# Side-chain recognition between a minibinder and SoxZ

The target was a bacterial protein containing a SoxZ sulphur oxidation domain: MARVLINLPKAKRGEIVEIRTLIQHPMETGYRPKGDGTSFPRDIIRNFVCKLNDIEVFRADLFPAIAANPFIAFTIKAEEGGTMTFSWIDDRGTSQTETADFIVE

The starting design was a 63-residue minibinder: MRYETTTTVESRNKKTGEIVRAEATNINPDADAAALAPIRFPQLLANPDLELVATTTRIRRID

In silico complex, binder last:
């Protein structure tokens, strides 16, 4: 499983907050040469989804120009707290889900 | 109410001519939050092999 850092701040109702994630992943573009006339195969995170209480609040489709250890930041407007899930899948078909509590006061 | 903000960034790979796209979508409860939601792709802007072609943002009500 990849190492993930999630910054999910506590919020007041009505506040727009920024959620930040840093996912450890090589994000191999498919362009990097091996030195034998071939290239390292592409291996990127293709899709990232964030849900609050199983309702999607953010999704992203990524491409090879995104550097290693991608930093993904997005906003939400705080209405209700709950369980937030962060899910992604890469070119190898590997998927990972992380959870965090979202606290709204 | 539910508003969807979608940001699409298109770039051309200068070495291959291939068009690449990144797309991100936020779901927000009102139009003001939706207008503040467009995401940026700073790693894309720093990549010297890419030429920015277009950035678009669309907001639509989905409920």

The site centred on the target strand from E56 to D61, which paired with the binder's second strand through backbone hydrogen bonds. Target F58 and F63 offered aromatic surfaces for packing, while target R59 and K77 formed salt bridges with binder E4 and D30, respectively. At one end, target loops presented Y31 and A65. All structures and binding outcomes here were computational estimates, and none was measured. Each variant was compared with the reference, the best design up to that point.

1. T to E at position 25 had a negative predicted effect. In the second strand, T25 had shared a backbone hydrogen bond with target R59 and packed against it. Glutamate might have complemented that arginine, but no reliable pose was obtained. Losing threonine's preference for strands may have mattered more than charge.

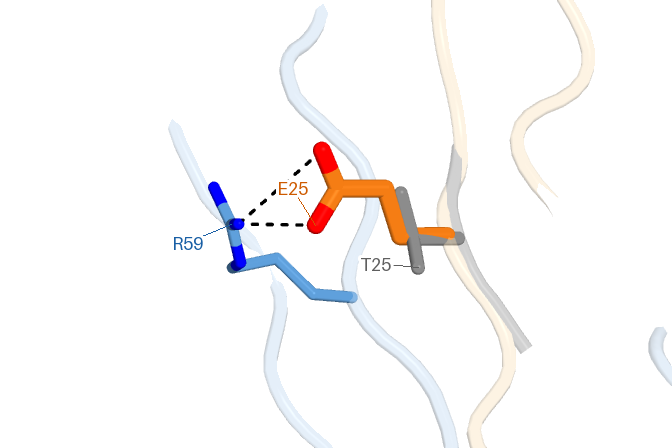
T to E at position 25 beside target R59, with the old side chain gray, the new one orange and target residues blue. Here and below, any dashes link polar atoms that lie close in one sampled model; a bond that most other predictions lack is treated as absent in the text.

2. With N to H at position 26, the variant scored far below the reference. This strand asparagine had rested on target F58 and hydrogen-bonded to the backbone of target T75. The variant could not be placed with confidence, suggesting that the bulkier ring did not fit this partly polar niche.

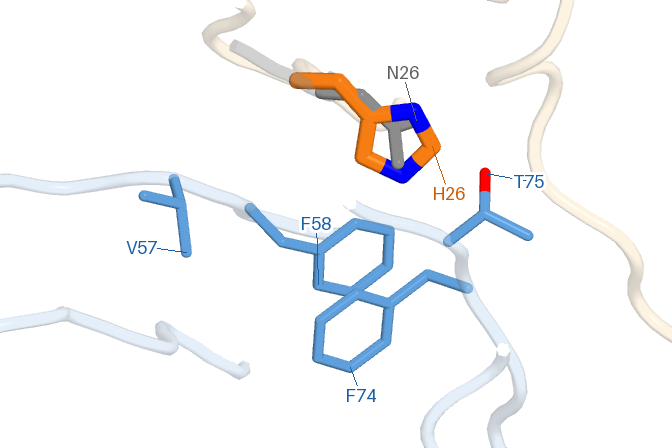
N to H at position 26, with target V57, F58, F74 and T75.

3. L to Y at position 50 greatly improved the modelled interface. From the third strand, leucine had reached only target A65, whereas tyrosine also covered P64, plausibly because aromatic faces pack well against proline. Binder V9 and S11 also gained contact with target F63. This variant became the reference.

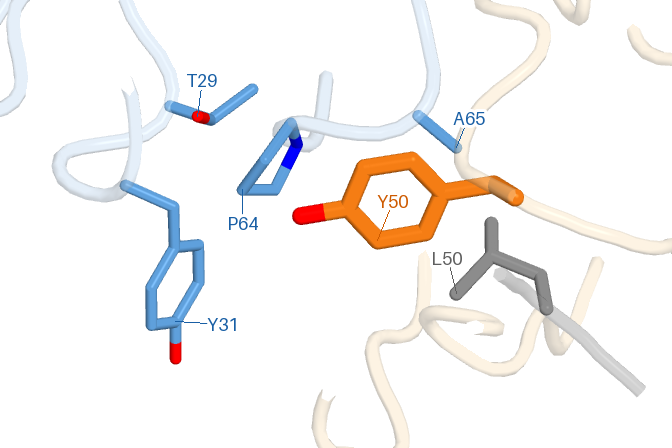
L to Y at position 50, with target T29, Y31, P64 and A65.

4. A to N at position 37 and P to F at position 38 together scored below the reference. In the helix, A37 had only grazed target T75, whereas asparagine packed and hydrogen-bonded there. Neither residue at 38 held a steady target contact, so the contacts did not explain the decline.

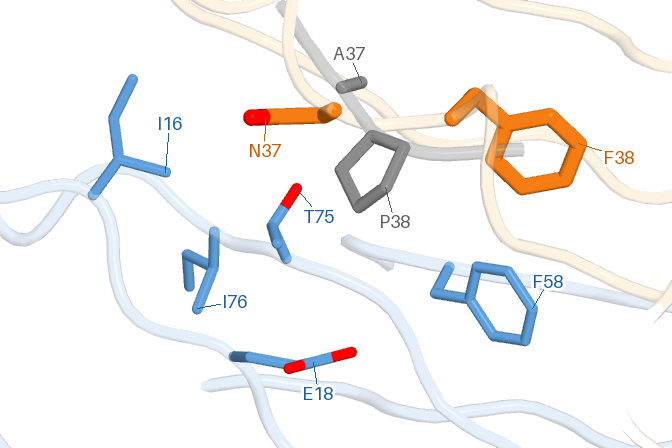
A to N at position 37 and P to F at position 38, with target I16, E18, F58, T75 and I76.

5. V to R at position 20, combined with Y to I at position 50, had a strongly negative predicted effect. V20 had lain against target F63 and P64, and Y50 against P64 and A65. No dependable pose remained. Either adding charge to this nonpolar patch or removing the ring could have been responsible.

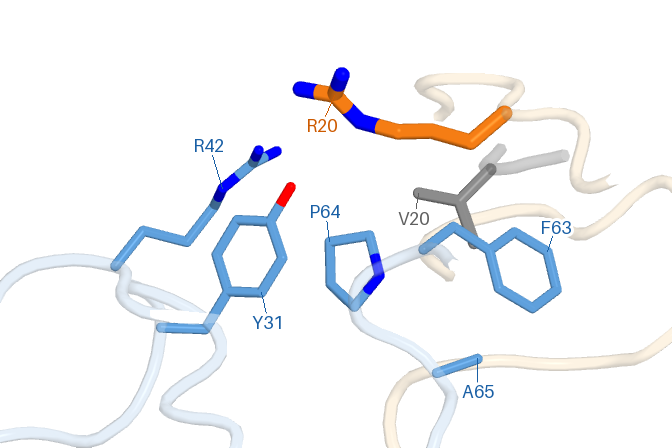
V to R at position 20, with target Y31, R42, F63, P64 and A65.

6. P to K at position 38 and I to V at position 39 scored above the reference. Neither helix position had steadily touched the target in that reference. Now K38 made a backbone hydrogen bond with target T75, V39 packed against target F58, and binder R40 paired with the backbone of target A73. Removing proline may have freed the main chain to pair, although neither mutation was tested alone. Both were carried forward.

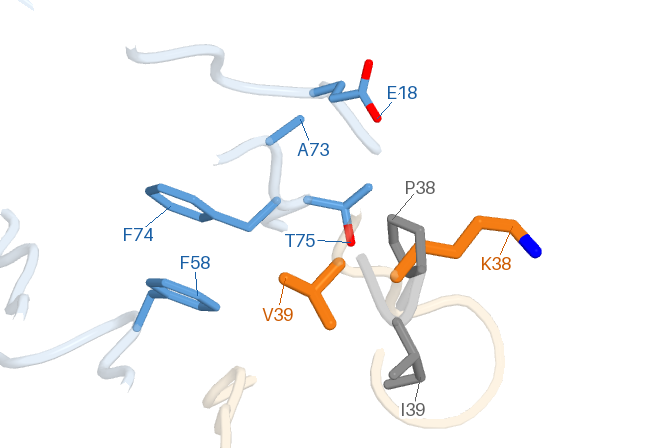
P to K at position 38 and I to V at position 39, with target E18, F58, A73, F74 and T75.

7. After V to E at position 39 and Y to H at position 50, the modelled interface deteriorated sharply. Glutamate still met target F58, but placed a charge beside a nonpolar ring. Histidine retained target A65 and lost P64. Either change could have been costly.

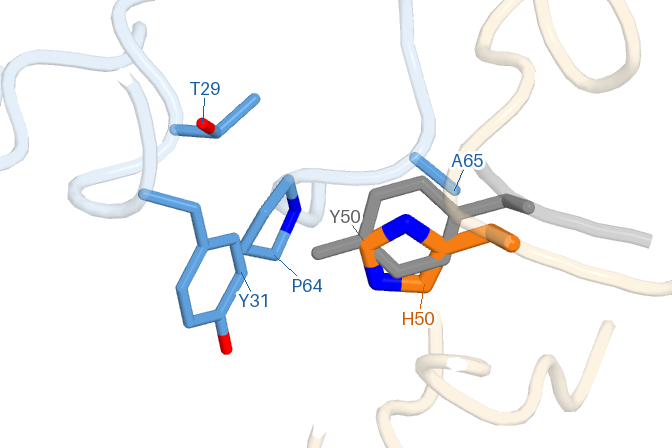
Y to H at position 50, with target T29, Y31, P64 and A65.

8. The predicted effect of E to H at position 23 with F to R at position 41 was positive. Histidine preserved the strand's backbone bond to target D61 and probably relieved repulsion between the acidic side chains. In the loop, arginine gave up phenylalanine's packing against target L62, I66 and I72. The separate contributions remained unresolved, and both mutations entered the reference.

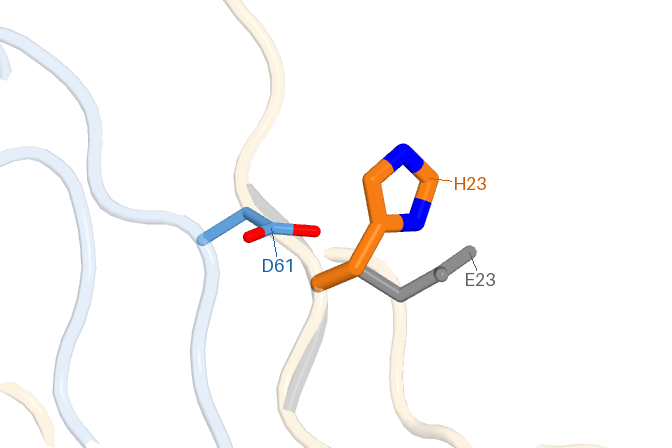
E to H at position 23, with target D61.

9. N to L at position 26 and P to E at position 29 scored far below the reference. Leucine packed against target F58 and F74 but could not reproduce asparagine's hydrogen bond to T75. Glutamate lost the loop proline's contact with target E79, which may have repelled it. As in variant 2, the polar bond at position 26 appeared worth keeping.

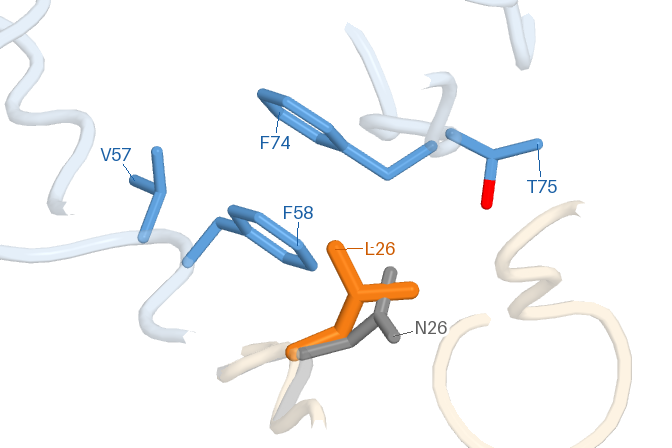
N to L at position 26, with target V57, F58, F74 and T75.

10. The modelled interface deteriorated with A to G at position 46. Alanine had only brushed target A65 and A67. Glycine gained a backbone bond to A65, but binder L45 lost its own to target F71. Added flexibility may have unsettled the loop.

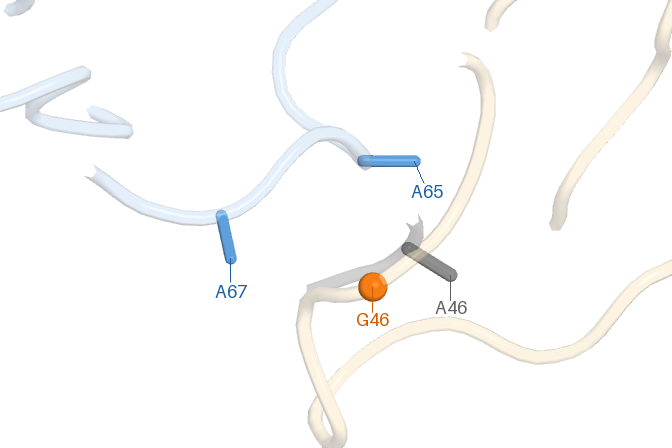
A to G at position 46, with target A65 and A67.

11. Q to F at position 43 and N to W at position 47 had a negative predicted effect. The original loop residues had made backbone bonds to target A73 and A65, respectively. Phenylalanine instead met target F63, and tryptophan found no lasting contact, suggesting that one or both rings had displaced the loop.

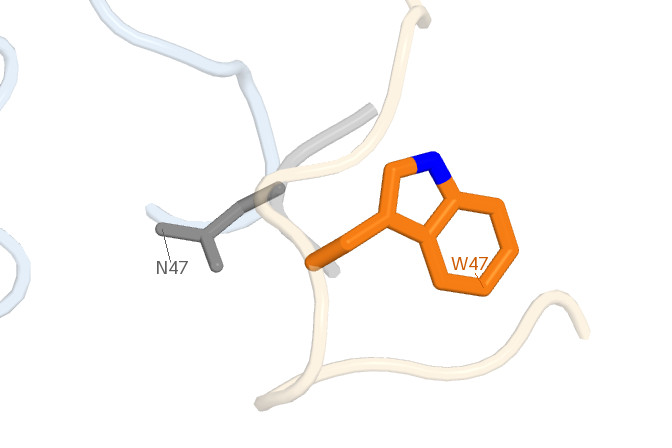
N to W at position 47, with the old binder laid onto the new pose and no target residue near enough to draw.

12. E to V at position 18 scored below the reference. In the binder's second strand, glutamate had both hydrogen-bonded to target Y31 and packed against it. Valine, shorter and unable to bond with a hydroxyl, scarcely reached the tyrosine, which probably accounted for the decline.

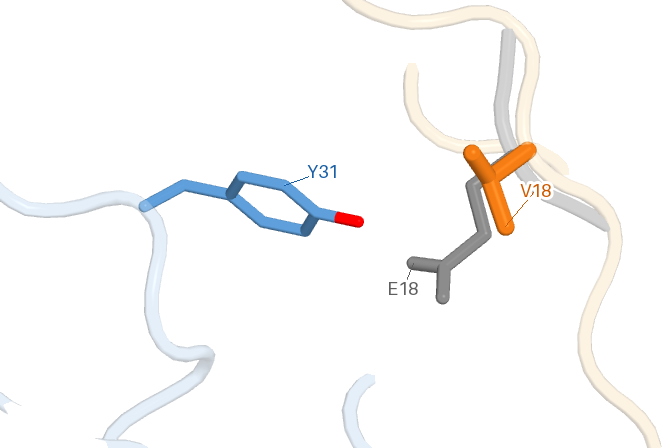
E to V at position 18, with target Y31.

13. R to K at position 40 and Q to R at position 43 left the modelled interface about level. Lysine preserved the packing against target T75. Arginine kept the backbone bond to target A73, and added packing with target F71 and a salt bridge to target E18. These brought no evident net gain, perhaps because water competed for the charges, and the reference stood.

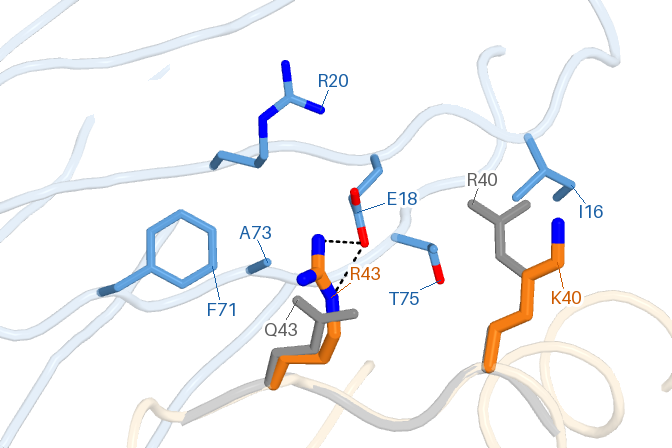
R to K at position 40 and Q to R at position 43, with target I16, E18, R20, F71, A73 and T75.

14. For N to M at position 13 with Q to W at position 43, the predicted effect was negative. In the first strand, methionine packed against target Y31, which asparagine had only skimmed in the reference. Tryptophan met target I66 but lost the backbone bond to A73. As in variant 11, an aromatic residue at 43 seemed to disturb the loop's pairing.

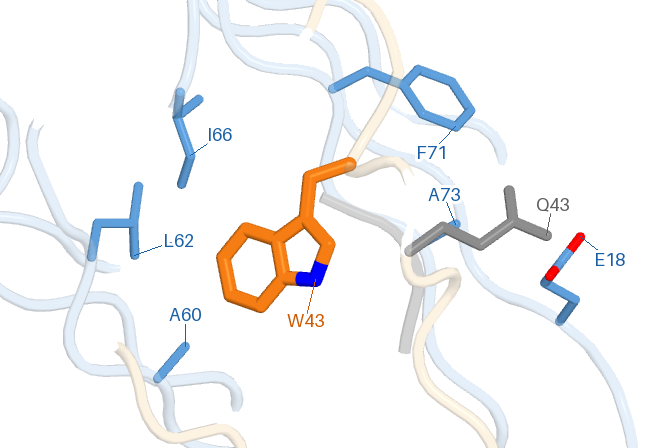
Q to W at position 43, with target E18, A60, L62, I66, F71 and A73.

15. L to F at position 45 scored below the reference. Leucine's backbone had bonded to both target A67 and F71, whereas phenylalanine kept only A67. The larger side chain may have shifted the loop's main chain.

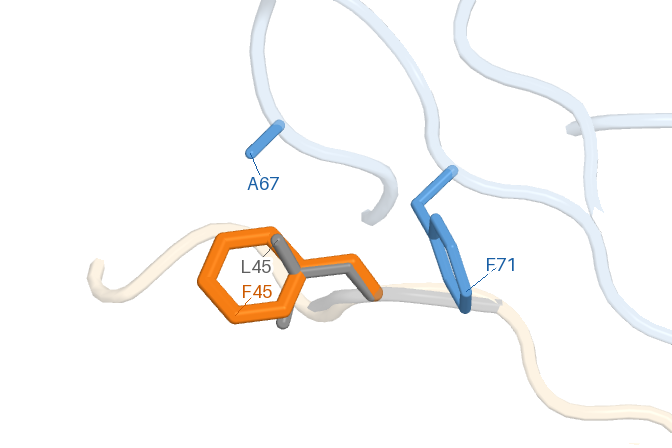
L to F at position 45, with target A67 and F71.

16. With R to N at position 40 and Y to M at position 50, the modelled interface deteriorated greatly. Asparagine lost arginine's contact with target T75. Y50 by now spanned target T29, P64 and A65, but methionine reached only A65, suggesting that a flexible chain was a poor substitute for the broad ring.

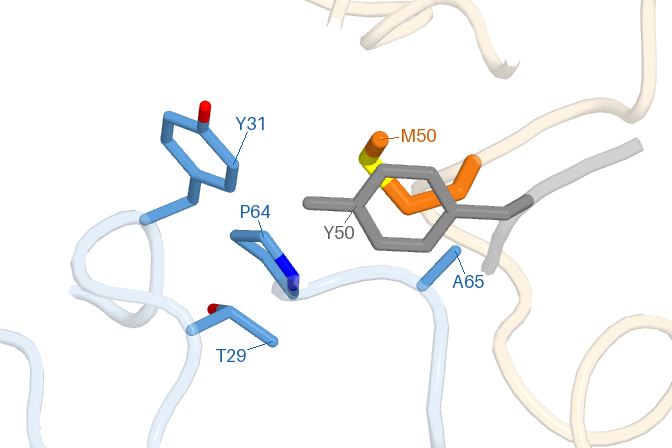
Y to M at position 50, with target T29, Y31, P64 and A65.

17. E to V at position 18 and Y to S at position 50 scored far below the reference. Valine lost contact with target Y31, and serine kept only a glancing touch on target A65. Because the valine mutation alone had cost less in variant 12, the further decline pointed to the loss of Y50.

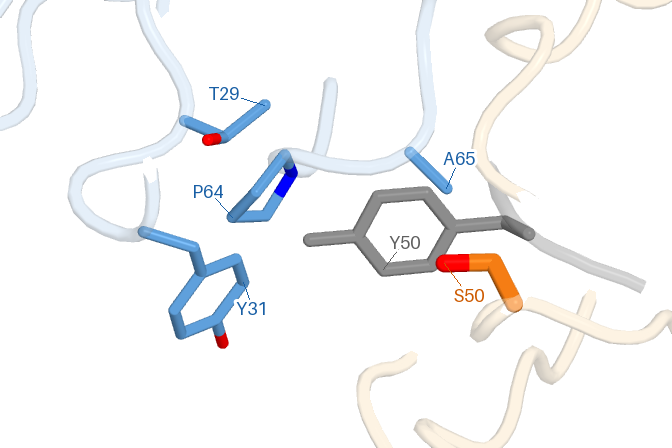
Y to S at position 50, with target T29, Y31, P64 and A65.

18. T to E at position 25 with A to W at position 46 had a strongly negative predicted effect. T25 had paired with target R59, and A46 had lain lightly against target A65 and A67. No reliable pose emerged. Glutamate had already been unfavorable in variant 1, and tryptophan may also have crowded the loop.

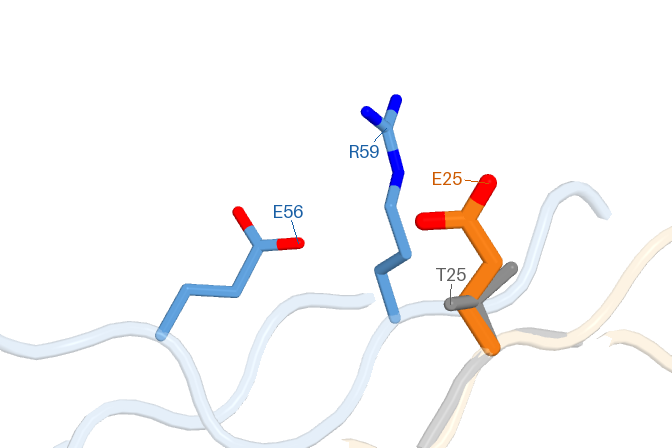
T to E at position 25, with target E56 and R59.

The best design was variant 8, which scored far above the start and had a confidently predicted interface. It carried H23, K38, V39, R41 and Y50 as its mutations: MRYETTTTVESRNKKTGEIVRAHATNINPDADAAALAKVRRPQLLANPDYELVATTTRIRRID

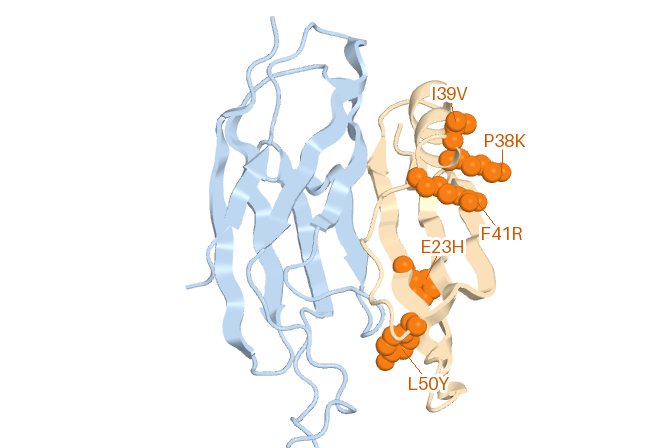
The final complex, with the target pale blue, the binder pale orange and side chains that differ from the start as orange spheres.

The predictions favored a binder whose positions 23, 25 and 27 paired with the backbone of target D61, R59 and V57. Along that strand they preferred threonine to glutamate at 25, and asparagine at 26, where it could both rest on target F58 and bond to T75. Histidine appeared to suit position 23 opposite the target's aspartate, though it was tested only alongside R41. The clearest preference was for tyrosine at 50, over target T29, P64 and A65. Nearby, nonpolar V20 and A22 covered target F63, and glutamate at 18 supplied a hydrogen bond to target Y31.

The predictions also favored preserving the backbone bonds from binder loop positions 43, 45 and 47 to the target segment from A65 to A73, with glutamine or arginine at 43. They disfavored variants with aromatic residues at those positions, glycine at 46, smaller replacements for Y50, or charges at 20 and 39, although much of that evidence came from paired mutations. New contacts often brought no predicted benefit when an existing hydrogen bond was lost in exchange.